# A nanobody against a Ferrovum universal stress protein

The target is a universal stress protein from Ferrovum sp.

Target sequence: MFTHLLIATDGSELSHKALTGGLGLAKDLQAKVTVYCAVIQYLPTSEFIVESPLEVMKQLEGIVDQHLAEAQTLACSLKVPIETRKSIELSAYEGIIECARAQGCDLILMASHGRRGLTGLILGSETQKVLTHSKIPVLVFR

Starting nanobody, numbered sequentially along the chain: EVQLVESGGGLVQAGGSLRLSCVASGIIVEDSLLAWYRQPPGNERDWVATILGGLELYADSVKGRFTVSRDNAKNTLYLQMNSLEPEDTATYYCWDYINLIWGQGTLVTVSS

Nothing here rests on binding experiments; every structure and outcome is a prediction.

## CDR2 and CDR3 against the target helix

The first variant combines L57F in CDR2 with L100H in CDR3. In the starting design, which is the initial baseline, these leucines rest on the target's helical residues L29 and T20, respectively. Predicted affinity decreases. F57 adds target F2, and H100 touches target K17 and hydrogen-bonds to T20, but binder L33 and Y37 lose packing. The rings may gain local contacts at the expense of the wider fit.

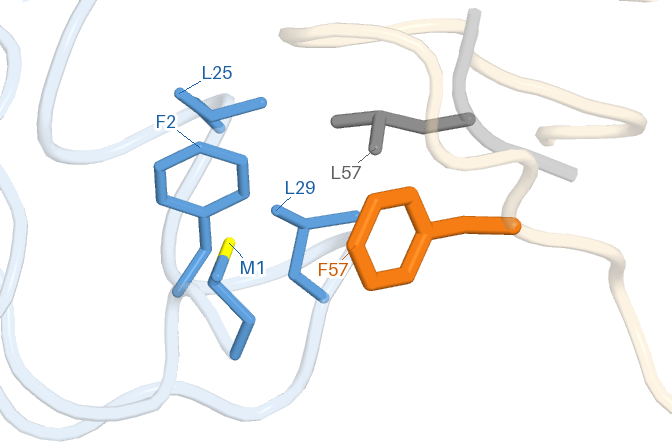
L57F beside target M1, F2, L25 and L29, with the old side chain gray, the new one orange and target residues blue. Here and below, any dashes link polar atoms that lie close in one sampled model; only those that persist from model to model count as bonds in the text.

Next come L52I and Y97G. Binder L52 lies against target F2, L25 and L139, while Y97 in CDR3 covers target G21, G24, L25 and D28 and hydrogen-bonds to D28. The modelled interface deteriorates sharply, and no reliable binding geometry emerges. Helix glycines leave room for a flat ring, so removing the tyrosine is a plausible cause, although L52I may contribute.

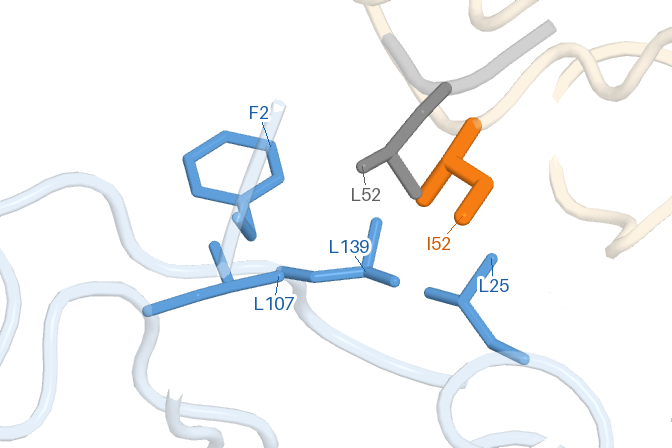
L52I superimposed on the baseline pose, near target F2, L25, L107 and L139.

L57Q alone puts an amide in place of the leucine touching target L29. Predicted affinity increases greatly, and this variant becomes the baseline. Q57 still touches L29, but the nanobody repositions: binder L55 reaches target M1 and binder L100 reaches K17, while CDR1 loses contacts with target G21, F141 and R142. These exchanges do not readily explain so large a gain.

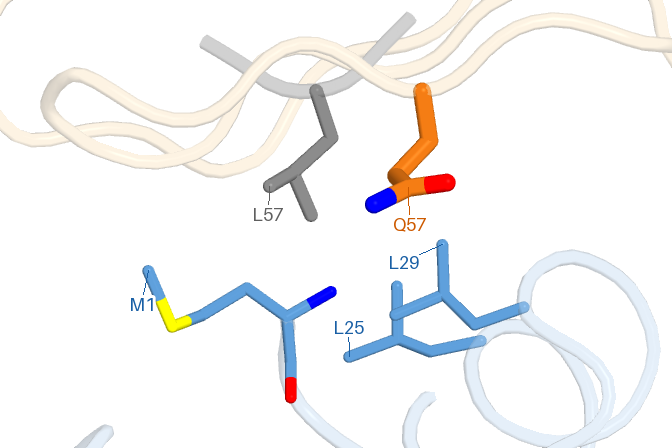
L57Q with target M1, L25 and L29.

## CDR1, CDR2 and the target's N-terminus

S32G and L52F alter a CDR1 serine with no stable partner and a CDR2 leucine that now touches only target F2. Predicted affinity is essentially unchanged, so the baseline stands. G32 finds no partner either, and F52 spans target F2 and the strand residue L139. The added contact may be worth little, or the flexible glycine may offset it.

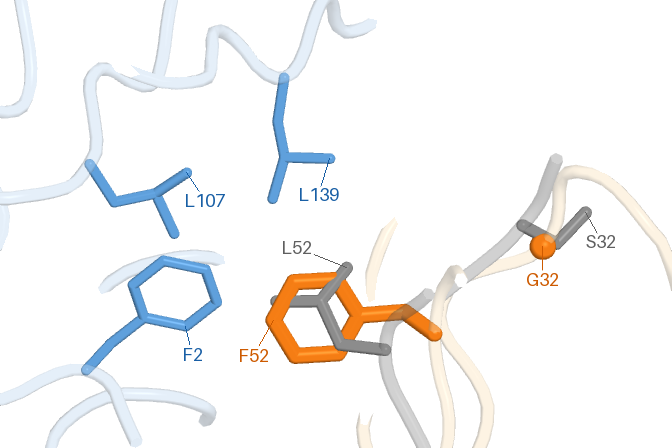
L52F and S32G with target F2, L107 and L139.

L52F is then paired with E56L, replacing the leucine on target F2 and a CDR2 glutamate without lasting target contact. The modelled interface improves, and both replacements are carried forward. F52 again reaches target L139, and L56 grazes target M1. Binder T50 now packs against M1, Q57 hydrogen-bonds to its backbone, and framework Y37 settles against target D28. Comparison with the preceding variant suggests that E56L helps or that S32G masks a benefit of L52F.

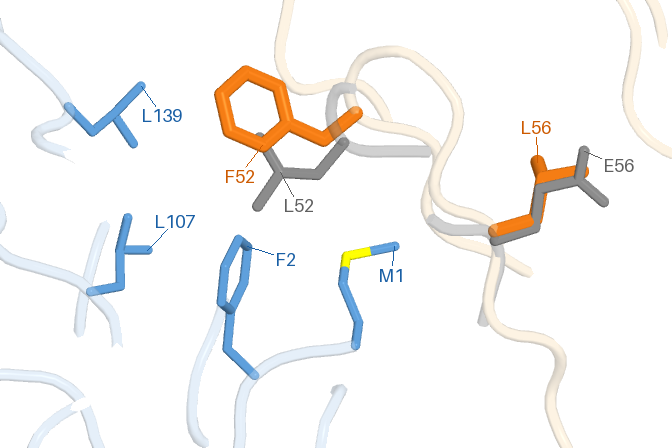
L52F and E56L with target M1, F2, L107 and L139.

L33I in CDR1 and T50V in CDR2 change residues that touch target L25 and M1, respectively. A large decrease in predicted affinity follows. I33 adds target L139, but V50 leaves M1 and only brushes L25 and L29. Binder Q57 loses its hydrogen bond, and Y37 and I98 lose packing. Altered branching at 33 or the missing hydroxyl at 50 may disturb how the loops sit.

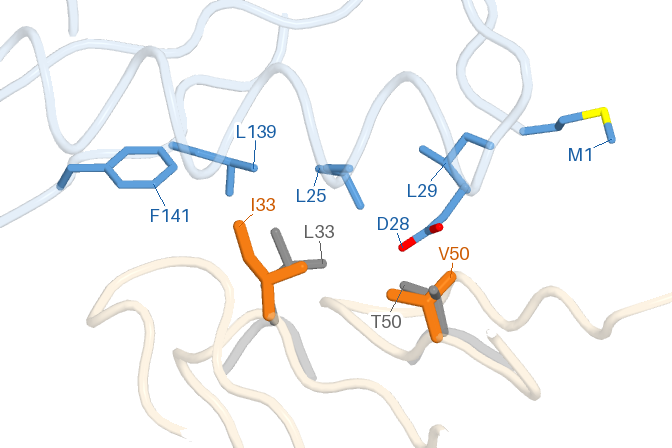
L33I and T50V with target M1, L25, L29 and L139.

F52M substitutes a flexible thioether for the ring lying on target F2 and L139. Predicted affinity holds about level, and F52 stays in the baseline. M52 touches only F2, and binder T50's packing and Q57's hydrogen bond with target M1 disappear. Apparently neither these contacts nor an aromatic ring at 52 is essential.

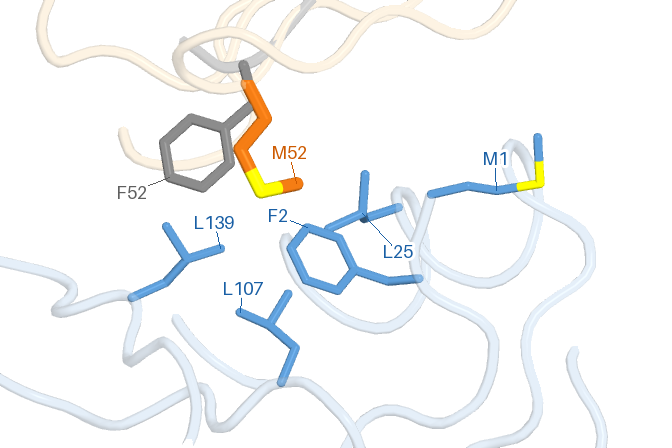
F52M among target M1, F2, L25, L107 and L139.

## CDR3 on the helix and position 52 by the strand

Y97F removes the hydroxyl from the tyrosine that covers target G24, L25 and D28, while L100G removes the side chain touching target K17 and T20. The modelled interface deteriorates severely, leaving no dependable pose. Phenylalanine cannot supply the hydrogen bond to D28, and glycine cannot replace leucine's packing; either loss could be responsible.

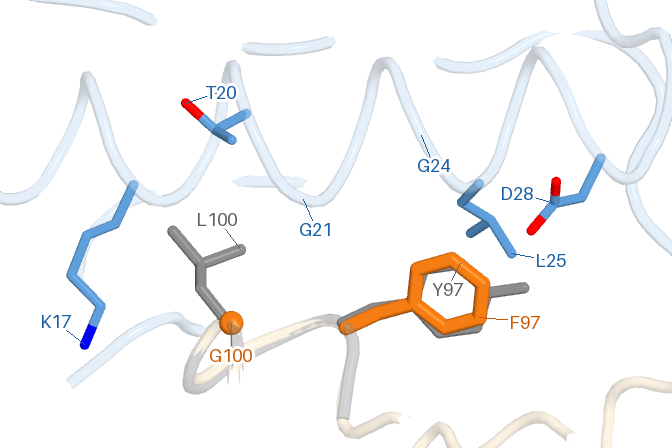
Y97F and L100G superimposed on the baseline pose, with target K17, T20, G24, L25 and D28.

Another variant joins F52W, enlarging the ring on target F2 and L139, to Y97M, replacing the tyrosine bonded to target D28. Predicted affinity decreases steeply, and the nanobody cannot be placed with confidence. Tryptophan may crowd its site. However, all three variants lacking Y97 share this outcome, which implicates the tyrosine even though it is never replaced alone.

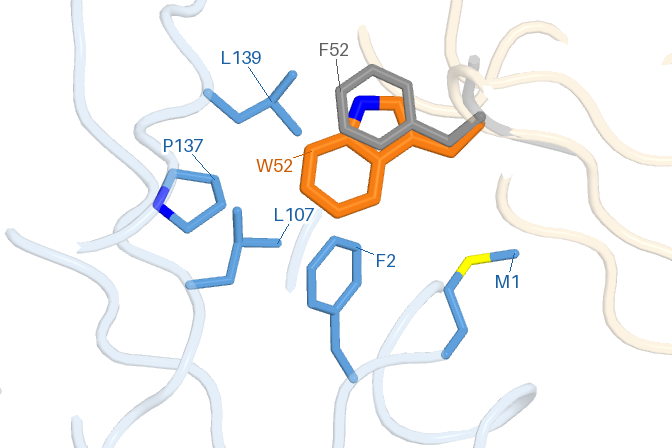
F52W superimposed on the baseline pose, near target F2, L107, P137 and L139.

N99Q and L100F both lie in CDR3, where N99 skims target K17 and L100 rests on K17 and T20. Here the modelled interface deteriorates greatly. Q99 has no consistent partner, whereas F100 extends to target G21 and F141. Binder Y37, T50 and Q57 each lose an interaction, so the larger side chains may unsettle the rest of the binding face.

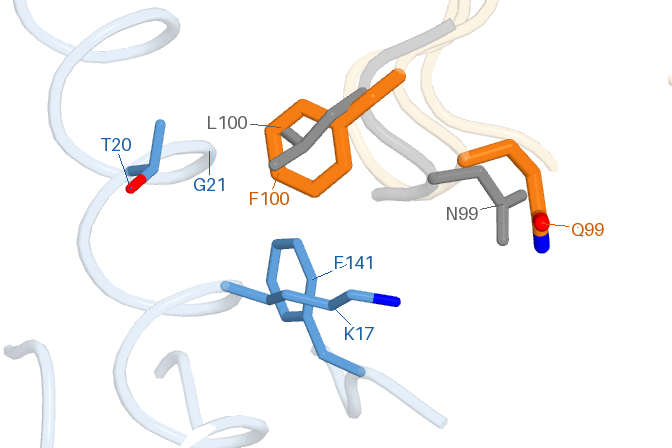
L100F and N99Q with target K17, T20, G21 and F141.

L100F appears again with F52V, replacing the leucine on target K17 and T20 and the ring on target F2 and L139. The result is a large decrease in predicted affinity. F100 touches only T20 this time, V52 trades L139 for L25, and binder T50 and I98 lose packing. The shared F100 is a reasonable suspect in both variants, but the short valine may also matter.

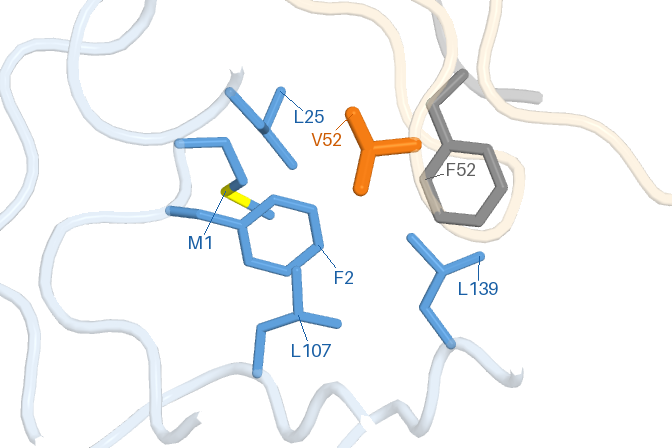
F52V among target M1, F2, L25, L107 and L139.

## The hydrophobic face and its edges

L33M lengthens the CDR1 residue on target L25, and the accompanying Q57L restores leucine where glutamine touches target M1 and L29 and bonds to the M1 backbone. Predicted affinity increases, and both replacements enter the baseline. In a shifted pose, M33 spans target G21, L25 and F141, and L57 contacts target M1, F2 and L29. Binder F52 moves from target F2 to F141, and binder L55 from M1 to L139. Methionine's flexible reach may suit the space between helix and strand. Since glutamine is favored at 57 in the starting design, the preference there may depend on its neighbors, or M33 may outweigh a cost.

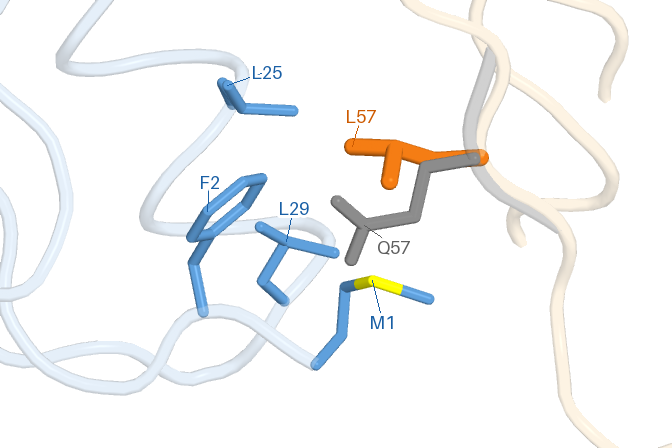
Q57L with target M1, F2, L25 and L29, the earlier binder superimposed on the new pose.

D31L and L57V replace the CDR1 aspartate that forms a salt bridge with target R142 and the leucine on target M1, F2 and L29. The modelled interface deteriorates. L31 makes no persistent contact, and V57 retains only F2. Lost charge pairing and shorter reach are both plausible costs.

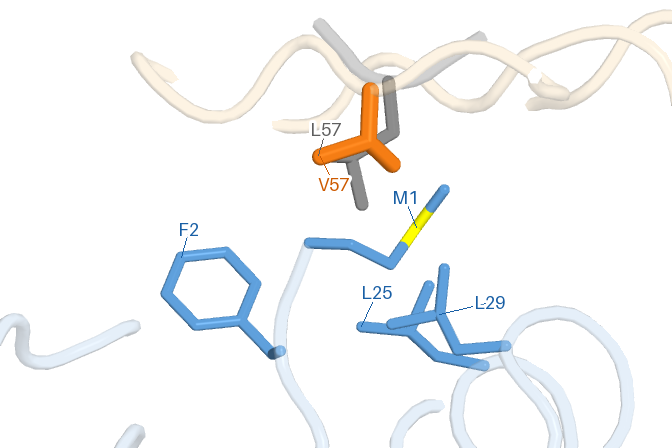
L57V with target M1, F2, L25 and L29.

L57K alone puts a positive charge where leucine meets target M1, F2 and L29. Predicted affinity decreases. K57 keeps L29 and hydrogen-bonds to its backbone but leaves M1 and F2. As the nanobody shifts, its M33 loses target G21 and F141 while gaining L139, and its W47 loses L29. The new interactions apparently do not repay the lost packing.

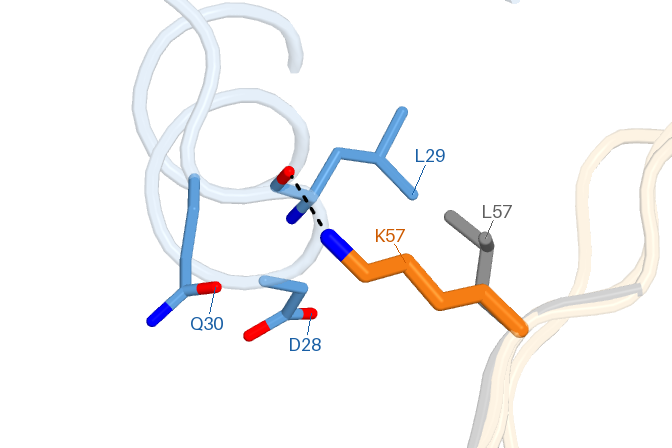
L57K with target D28, L29 and Q30, the earlier binder superimposed on the new pose.

M33F and G54D change the methionine on target G21, L25 and F141 and a CDR2 glycine with no regular partner. With this pair, the modelled interface deteriorates. F33 touches the same three residues, D54 engages none, and binder Y97 gains target L25, so the contacts leave the result unexplained.

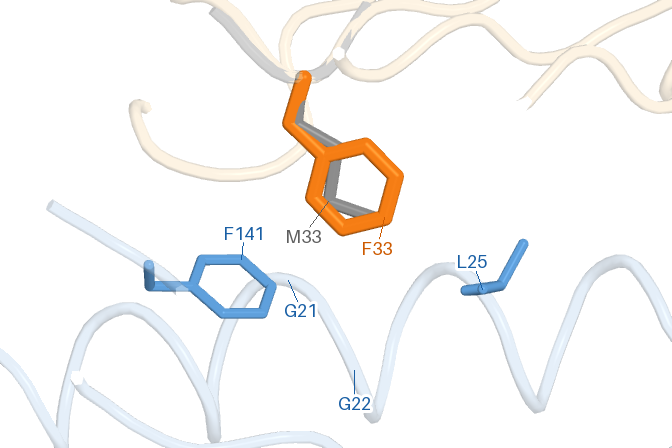
M33F with target G21, G22, L25 and F141.

D31W and L57F put aromatic rings in place of the aspartate paired with target R142 and the leucine on target M1, F2 and L29. Predicted affinity decreases. W31 merely grazes R142, and F57 exchanges M1 for L25. Both variants that replace D31 fare worse, as do both containing F57, so either replacement could account for the loss.

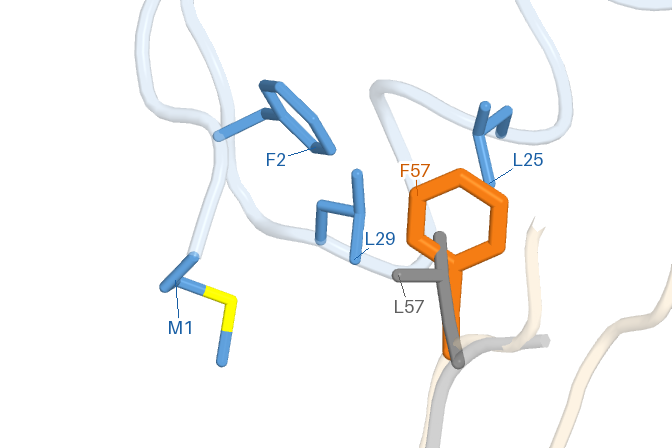
L57F with target M1, F2, L25 and L29.

## The interface as a whole

The best design is the baseline established by L33M and Q57L, with predicted affinity far above that of the start. Because position 57 returns to leucine, its net replacements are L33M, L52F and E56L.

Final sequence: EVQLVESGGGLVQAGGSLRLSCVASGIIVEDSMLAWYRQPPGNERDWVATIFGGLLLYADSVKGRFTVSRDNAKNTLYLQMNSLEPEDTATYYCWDYINLIWGQGTLVTVSS

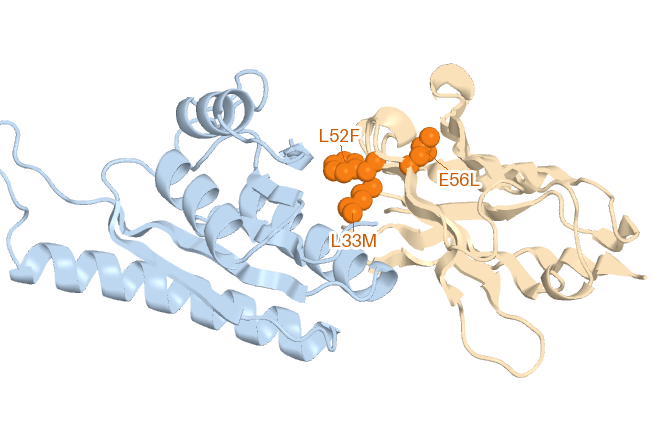
The final complex, with the target pale blue, the binder pale orange and side chains that differ from the start as orange spheres.

The predictions favor a hydrophobic binding face with a few polar anchors. Binder Y97 lies over target G24 and, like Y37, hydrogen-bonds to D28, while framework W47 covers target D28 and L29. An aspartate at binder position 31 pairs with target R142. Flexible M33 bridges the target's helix and strand, supported by binder T50, F52, L55 and I98 on target L25, L139 and F141.

Position 52 accepts phenylalanine or, in the setting tried, methionine, and leucine at 56 accompanies a predicted gain despite little contact. At 57 the predictions favor leucine or glutamine, depending on context, over lysine. They also argue against replacing Y97 or D31, exchanging L100 for glycine or a ring, placing isoleucine or phenylalanine at 33, and placing valine or phenylalanine at 57, although these cautions all rest on paired replacements.